The starting design was a 115-residue nanobody set against the biotin/lipoyl-binding protein of a Thermoanaerobaculia bacterium. All structures and binding outcomes described here were computed, not measured.

Target sequence: MELIARLGERIEKVSIERDGDLYRVRVGERLHEVDARSLGPFVRSLRVDGESHELSVFRHGERGWSVGWAGRTGEVEILDPLEHLAEEAHGAGATRGKSLVRAYMPGRVVSVSVAEGDAVEAGAPLVVLEAMKMQNEIQSERAGTVVRVHVAPGQAVEGGDPLVELE

Starting nanobody: QVQLVESGGGLVQAGGSLRLSCAASGFKLGPGDVYWYRQAPGKEREWVAAIDTDGSDTEYADSVKGRFTISRDNAKNTVYLQMNSLKPEDTAVYYCYVLSKGAYWGQGTQVTVSA

Modelled complex:
């Protein structure tokens, strides 16, 4: 099976072969052996080339995946090659001037590390979200000033809910 | 020949109940986690409920918690969504989604809740 994985600006061709619960995954020229197990609807245990990883995974929309791993979060889009070709003509649009940090999946806010008016750098902690039995720190992707904080500790959120606005 | 088929949708008055079914053919549901999603007109498809492989771990979106119940019968290769106390805002096409050896969507069943 051949797929296109998009991680921000990075695009990878992925080929997957299955043998029971074992997967042989080719990413570009690299081949990996993956053993994947469900630990619950939103948690996977992966053994990749003998190394174990625990991931939170959440599918949103028709092709988006939010992934929590090693205390970080990331967005992955999975497309077939034809969908990828069709979307190359449109490019990724960016909203000018503002950055709105959103919940990557449903969960509960554990803590908020910033206040309105704070200056932050790329990598600065913003919010800790407990999602699907895992806690993940949501960090700023860029430098900016906190314009608004939309959430408080203890607050329940849905995937896509606004958390922190930067400019 | 791999298929997921939702059924049990229809028109129901607010406060009523429906039970949706998702039947798999050409593969076994047992190894898979199963999810219900819904899509209202003009909105993105959103997650509703999830159930793990043996049914011991269930999760619900806050908007349906306490009203909807997901269950599975692996012997019948079927997952269910019992929807109680339905509201007009529950109107949507409901899809089952299975993550197992592959990822499979059903074709959807329409649920319409009238005031």
């Amino acid at each position: 099976m051949e797929l296109i994985a998009r991680l921000g600006e990075r695009i990878e061709k992925v080929s997957i072969e299955r043998d029971g619960d074992l997967y042989r995954v080719r990413v570009g020229e690299r081949l990996h052996e993956v053993d994947a197990r469900s630990l619950g609807p939103f948690v996977r245990s992966l053994r990749v080339d003998g190394e174990s990883h625990e991931l939170s995974v959440f599918r949103h929309g028709e092709r988006g995946w939010s992934v929590g791993w090693a205390g970080r979060t990331g967005e992955v889009e999975i497309l077939d090659p034809l969908e990828h070709l069709a979307e190359e003509a449109h490019g990724a649009g960016a909203t000018r001037g503002k950055s709105l940090v959103r919940a990557y999946m449903p969960g509960r806010v554990v803590s908020v590390s910033v206040a309105e008016g704070d200056a932050v750098e790329a990598g600065a902690p913003l919010v800790v979200l407990e999602a699907m039995k895992m806690q993940n720190e949501i960090q700023s992707e860029r430098a900016g000033t906190v314009v608004r904080v939309h959430v408080a500790p203890g607050q329940a959120v849905e995937g896509g809910d606004p958390l922190v606005e930067l400019e | 020949q791999v298929q997921l088929v939702e059924s049990g949708g229809g028109l129901v008055q607010a406060g009523g109940s429906l039970r949706l079914s998702c039947a798999a053919s050409g593969f076994k549901l047992g190894p898979g986690d199963v999810y219900w999603y819904r899509q209202a007109p003009g909105k993105e498809r959103e997650w509703v409920a999830a159930i793990d492989t043996d049914g011991s771990d269930t999760e619900y979106a806050d908007s349906v918690k306490g009203r909807f119940t997901i269950s599975r019968d692996n012997a019948k290769n079927t997952v269910y969504l019992q929807m109680n106390s339905l509201k007009p805002e529950d109107t949507a096409v409901y899809y089952c989604y299975v993550l197992s050896k592959g990822a499979y969507w059903g074709q959807g069943t329409q649920v319409t809740v009238s005031a």

Residues are numbered sequentially along each chain, without an antibody scheme. The nanobody gathered Asp33 and Tyr35 of CDR1 and Ala50, Asp52 and Asp57 of CDR2 around target Pro41. Asp33 also hydrogen-bonded to target Ser38 and formed a salt bridge with target Arg44. From the framework, Trp47 lay against target Phe42, Phe58 and Pro106, while Tyr37 and Trp105 met target Arg59. In CDR3, Tyr97 and Leu99 rested on target Trp65, and Lys101 sat near the similarly charged target Arg18.

The first variant put phenylalanine in place of Asp33, leucine in place of Asp52 and proline in place of Ser100. According to the model, it likely bound far more weakly than the start. No reliable pose emerged. Losing Asp33's polar bonds to target Ser38 and Arg44 was a plausible cause, though proline could also have distorted CDR3.

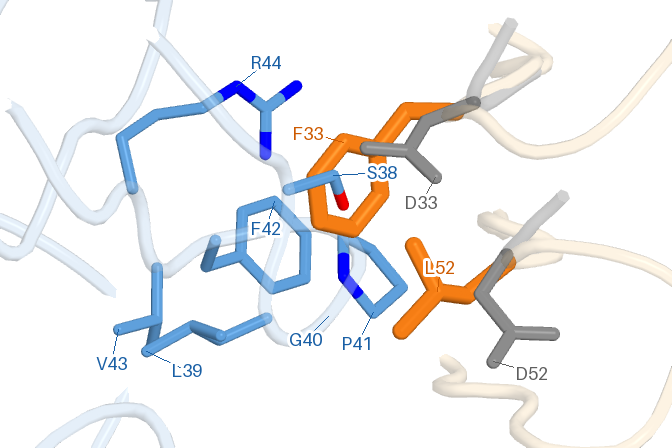
Phe33 and Leu52 (orange) replace the aspartates (gray), overlaid on the earlier pose beside target Ser38, Pro41 and Arg44 (blue). Dashes in these pictures mark polar contacts in a single prediction; only those that persist from model to model count as bonds in the text.

Next came asparagine in place of Asp57, arginine in place of Tyr97 and serine in place of Gly102: predicted binding worsened sharply. The nanobody could not be placed with confidence. Tyr97 had hydrogen-bonded to target Arg59 and lain against it, so an arginine there may have exchanged a good contact for repulsion.

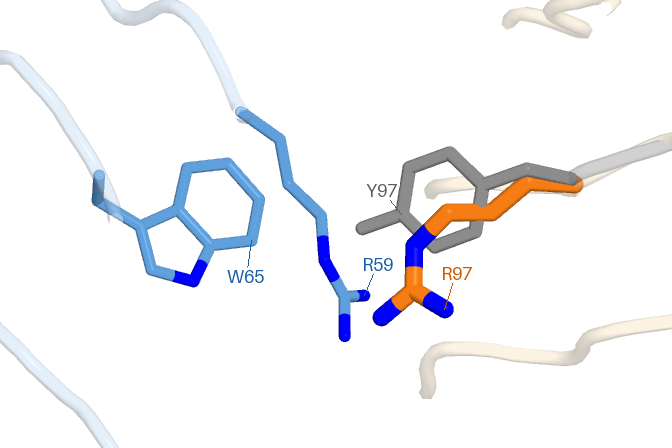
Arginine in place of Tyr97, overlaid on the earlier pose near target Arg59 and Trp65.

With glutamate in place of Asp33, leucine in place of Ala50, glycine in place of Asp57 and arginine in place of Tyr97, the binder was predicted to fall far short of the start. Its position was again uncertain. Three residues touching target Pro41 had changed alongside Tyr97, so no single change could be blamed.

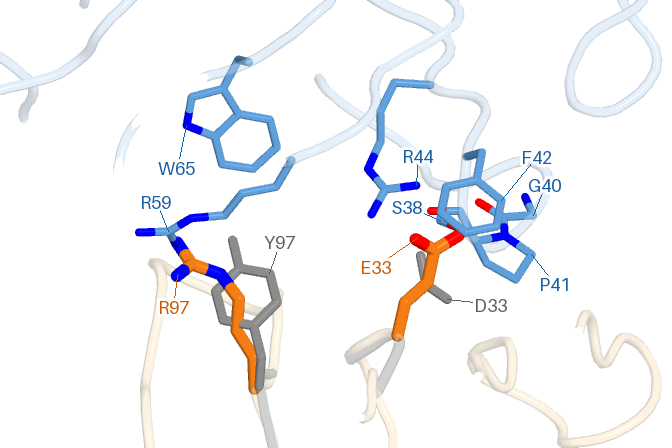
Arg97 and Glu33 replace tyrosine and aspartate on the earlier pose, near target Ser38, Arg44, Arg59 and Trp65.

The model indicated that leucine in place of Asp33, tryptophan in place of Ala50, valine in place of Asp52 and tryptophan in place of Lys101 likely diminished binding greatly. There was no dependable complex to inspect. Leucine could not keep the salt bridge to target Arg44, and Trp50 may have crowded target Pro41.

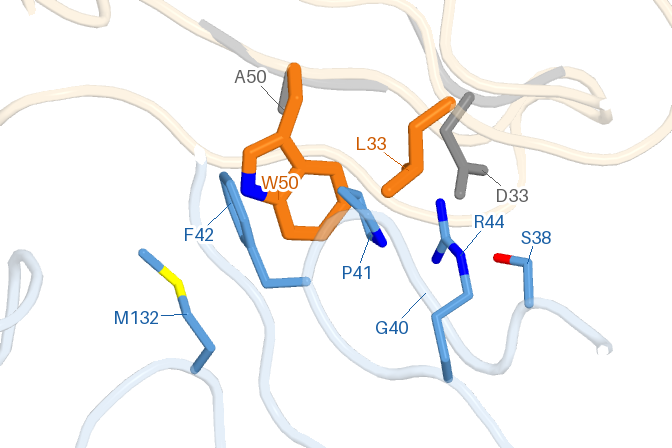
Leu33 and Trp50 replace aspartate and alanine on the earlier pose, near target Pro41, Phe42 and Arg44.

The following variant carried tyrosine in place of each of Gly32, Ser100 and Lys101, and predicted binding dropped far below that of the start. No convincing pose was found. Gly32 had made no stable target contact and Ser100 had only grazed target Tyr23, while Lys101 had engaged target Arg18. These contacts did not reveal which change mattered.

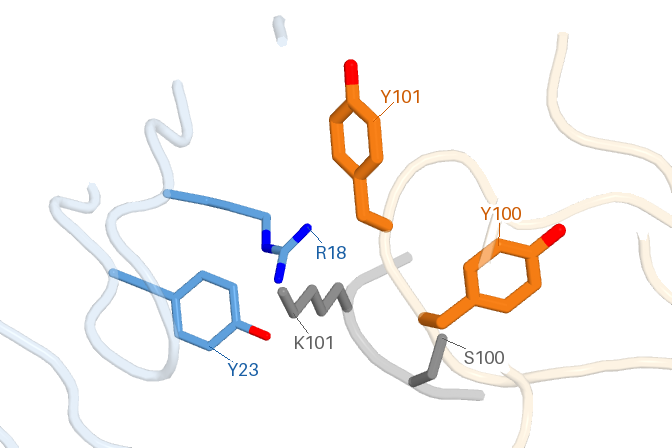
Tyrosines in place of Ser100 and Lys101, overlaid on the earlier pose beside target Arg18 and Tyr23.

With glutamate in place of Ala103, the binder outperformed the start in predicted binding. Alanine had scarcely reached target Arg59, whereas the longer, negatively charged glutamate formed a salt bridge with it. Binder Tyr97 lost its hydrogen bond to that arginine, but the charge pair apparently more than compensated. The change was carried forward.

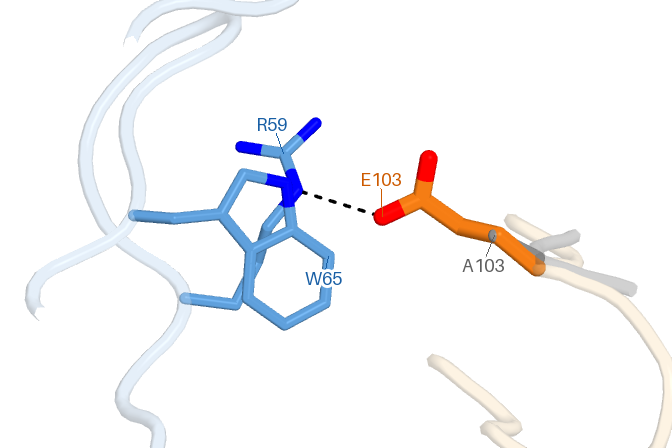
Glutamate in place of Ala103, with target Arg59 and Trp65.

By the model's account, tyrosine in place of Leu99 likely weakened binding relative to the best design so far. Leucine had nestled against target Arg44 and Trp65, but tyrosine only brushed Arg44, and binder Lys101 lost a backbone hydrogen bond to target Tyr23. The ring seemed to sit poorly in the loop as it then stood, and Leu99 stayed.

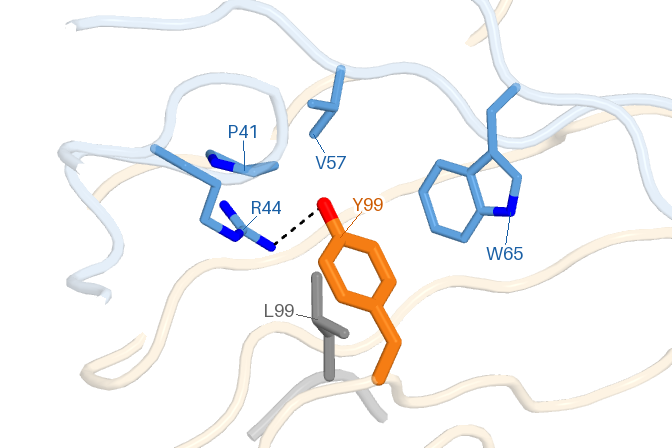
Tyrosine in place of Leu99, with target Pro41, Arg44, Val57 and Trp65.

Leucine in place of Tyr97, lysine in place of Leu99 and asparagine in place of Ser100 came next: computed binding worsened greatly. The pose was unresolved. The variant removed a ring from target Arg59 and put a positive charge where Leu99 had touched target Arg44, and either could have hurt.

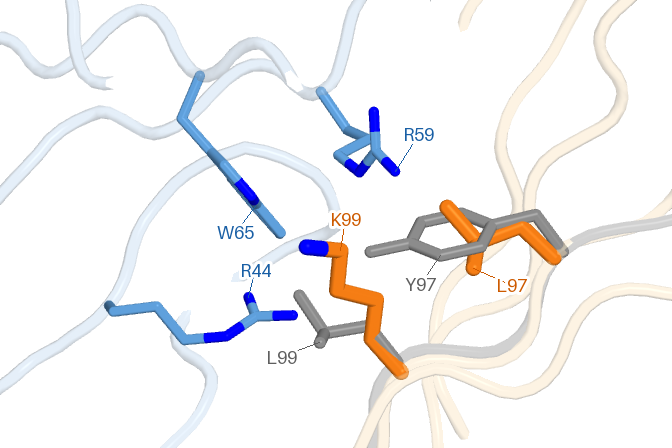
Lys99 and Leu97 replace leucine and tyrosine on the earlier pose, near target Arg44, Arg59 and Trp65.

With alanine in place of Val34, tyrosine in place of Asp57, aspartate in place of Ser100 and tyrosine in place of Lys101, the binder was predicted to surpass the best design so far. Tyr101 lay against target Arg18, Asp21 and Tyr23, keeping the backbone hydrogen bond to Tyr23 but not that to Arg18. Tyr57 took over the contact with target Pro41, and neither Ala34 nor Asp100 touched the target consistently. Elsewhere, binder Glu103 settled against target Arg59 and Trp65, and binder Tyr35 lost its hydrogen bond to target Arg44. Broader packing and less positive charge near Arg18 may have helped, though no change was isolated. All four were kept.

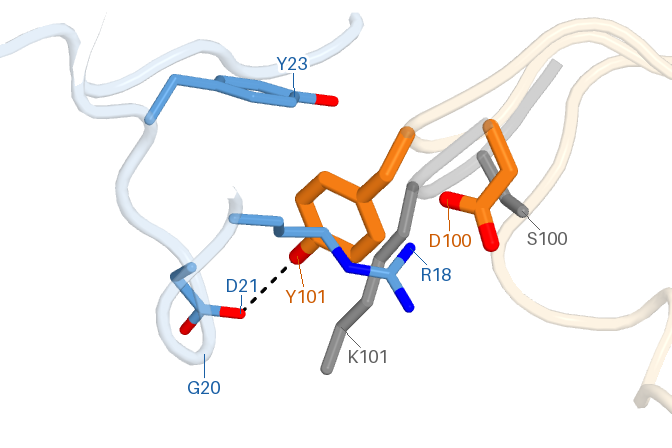
Tyr101 and Asp100 replace lysine and serine, near target Arg18, Asp21 and Tyr23.

The model suggested that aspartate in place of Ser56, tyrosine in place of Leu99 and arginine in place of Gly102 likely enhanced binding further. This time Tyr99 hydrogen-bonded to target Arg44 and rested on target Trp65. Arg102 reached target Met1, while Asp56 found no lasting partner. Binder Asp100 gained a salt bridge to target Arg18, and binder Tyr101 added contacts with target Met1 and Ile16. Since Tyr99 alone had been unfavorable earlier, its fit probably depended on the surrounding loop. This variant became the best design so far.

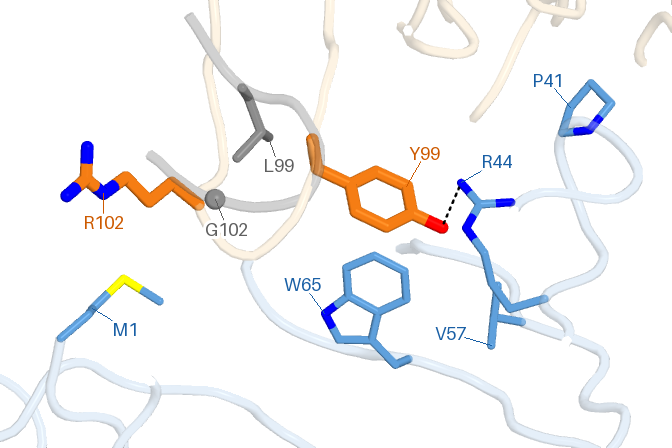
Tyr99 and Arg102 replace leucine and glycine, near target Met1, Arg44 and Trp65.

Then came valine in place of Ala50, tyrosine in place of Ile51, leucine in place of Tyr97 and phenylalanine in place of Tyr99: predicted binding fell steeply. No trustworthy pose remained. Phenylalanine lacked the hydroxyl for bonding to target Arg44, the ring at 97 was gone, and the larger CDR2 residues may have crowded target Pro41.

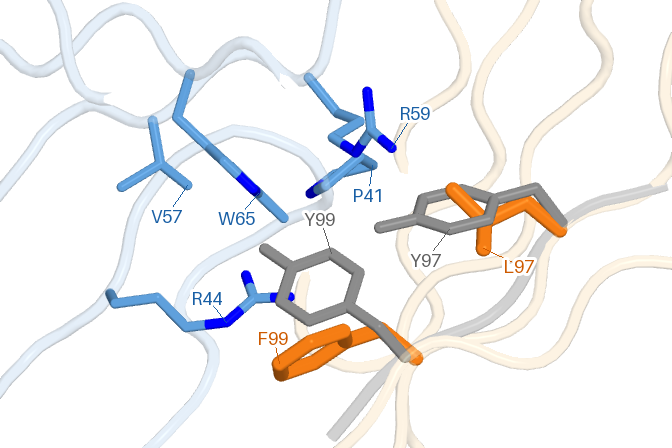
Phe99 and Leu97 replace tyrosines on the earlier pose, near target Arg44, Arg59 and Trp65.

With arginine in place of Asp100, the binder lagged far behind the best design so far in modelled binding. The salt bridge to target Arg18 vanished, and Arg100 made no stable contact. Binder Tyr99 also lost its hydrogen bond to target Arg44, and binder Tyr101 left target Ile16 and Tyr23. This single change suggested that the charge pair helped hold much of CDR3 in position.

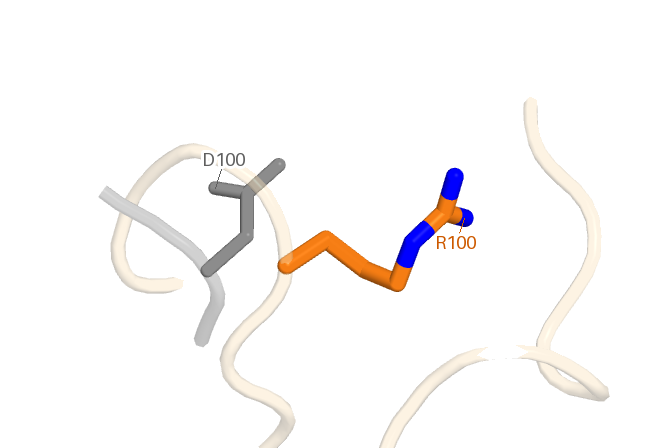
Arginine in place of Asp100, with the old binder overlaid on the new pose and no target residue near enough to draw.

According to the model, threonine in place of Lys28 likely had little effect on binding. Neither side chain engaged the target steadily from this CDR1 position, which fitted the result. Lys28 was retained.

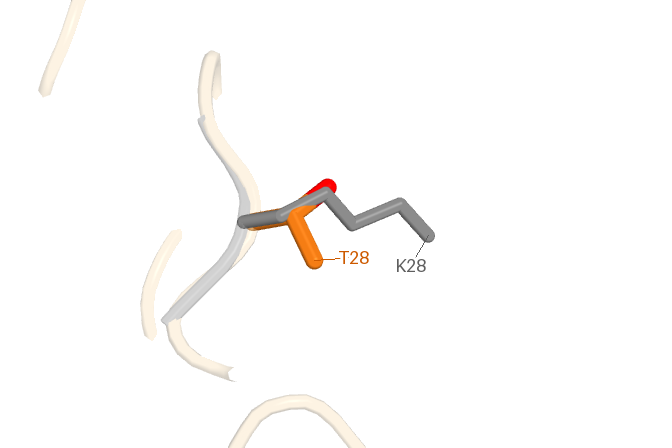
Threonine in place of Lys28, with the old binder overlaid on the new pose and no target residue within drawing range.

Serine in place of Asp52, arginine in place of Asp100 and glutamate in place of Arg102 followed, and expected binding worsened greatly. Ser52 still touched target Pro41 and Glu102 still touched target Met1. Arg100, however, only skimmed target Tyr23, and the bridge to target Arg18 was gone. Binder Tyr99 lost its bond to target Arg44 and its packing with target Trp65, and binder Tyr101 left Met1. The charge reversal at 100, already harmful alone, probably sufficed.

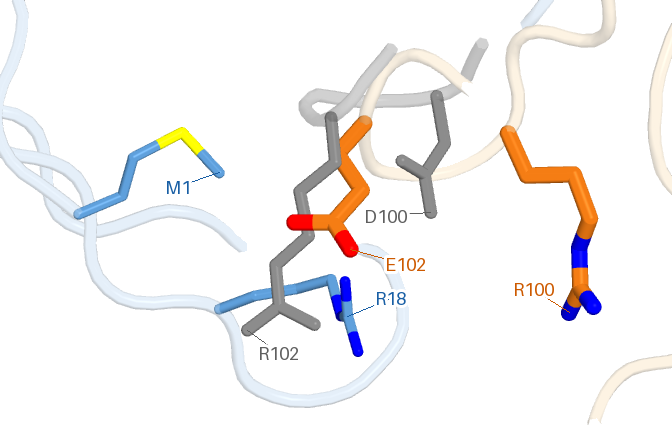
Arg100 and Glu102 replace aspartate and arginine near target Met1 and Arg18, with the old binder overlaid on the new pose.

With asparagine in place of Asp52, glycine in place of Asp54, glutamate in place of Tyr57 and arginine in place of Asp100, the binder was predicted to do far worse than the best design so far. It had no credible placement. Arg100 was again a likely contributor, leaving the effect of the CDR2 changes unknown.

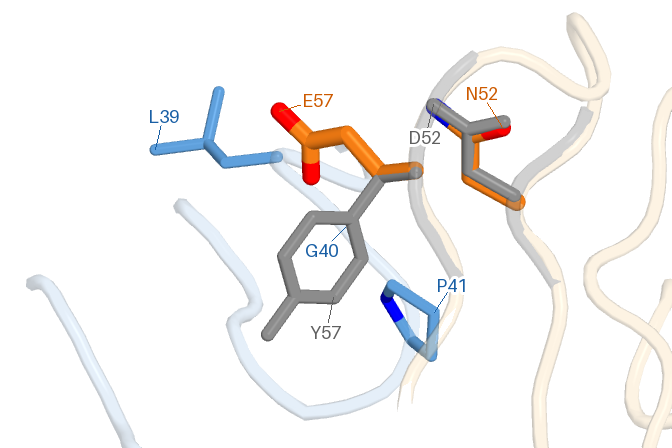
Glu57 and Asn52 replace tyrosine and aspartate on the earlier pose, near target Leu39, Gly40 and Pro41.

From what the model said, glutamate in place of Tyr57, phenylalanine in place of Tyr99, leucine in place of Asp100 and proline in place of Arg102 likely reduced binding severely. Glu57 only grazed the region around target Pro41, and Pro102 hardly reached target Met1. Phe99 lay against target Arg44 and Trp65 without the hydrogen bond, and Leu100 offered nothing to replace the salt bridge. Binder Tyr101 and Glu103 lost packing with target Arg18 and Arg59, respectively. A new hydrogen bond from Tyr101 to the backbone of target Ile16, and contact between binder Asp62 and target Glu158, evidently did not compensate.

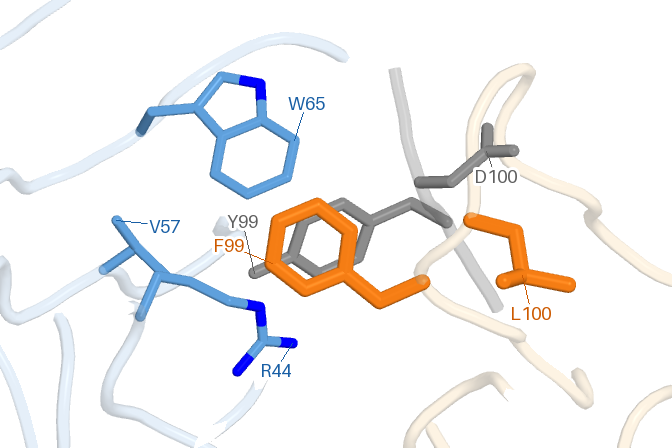
Phe99 and Leu100 replace tyrosine and aspartate, with target Arg44, Val57 and Trp65 and the old binder overlaid on the new pose.

The best design overall carried Ala34, Asp56, Tyr57, Tyr99, Asp100, Tyr101, Arg102 and Glu103. It was predicted to bind far better than the start, with a confidently modelled interface.

Final nanobody: QVQLVESGGGLVQAGGSLRLSCAASGFKLGPGDAYWYRQAPGKEREWVAAIDTDGDYTEYADSVKGRFTISRDNAKNTVYLQMNSLKPEDTAVYYCYVYDYREYWGQGTQVTVSA

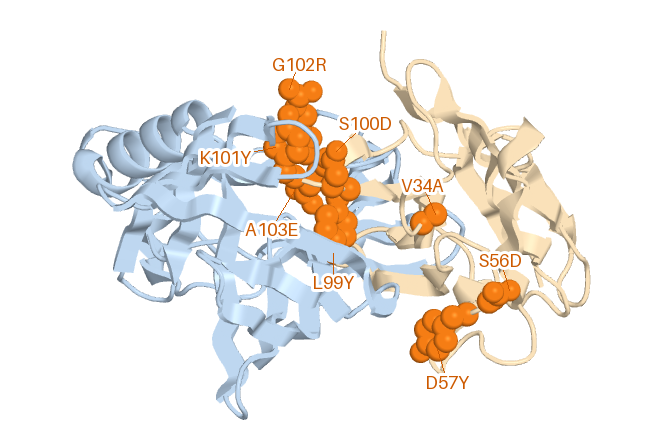
The final complex, with the target pale blue, the binder pale orange and side chains that differ from the start as orange spheres.

The predictions favored a binder that met three target arginines with acidic side chains: Asp33 for Arg44, Asp100 for Arg18 and Glu103 for Arg59. Single changes supported the last two pairings, whereas Asp33 was only replaced alongside other residues. Aromatic binder residues supplied much of the packing, with Tyr35 and Tyr57 on target Pro41, Trp47 on target Phe42 and Phe58, and Tyr37, Tyr97 and Trp105 around target Arg59. Within the remodelled CDR3, Tyr99 suited target Arg44 and Trp65, and Tyr101 covered target Met1, Ile16, Arg18 and Tyr23, although both tyrosines had also appeared in poorer variants.

The clearest thing to avoid was arginine at binder position 100. Variants that replaced Asp33 or Tyr97, enlarged Ala50 or removed the Tyr99 hydroxyl were also predicted to bind far worse, but those warnings rested on combined changes.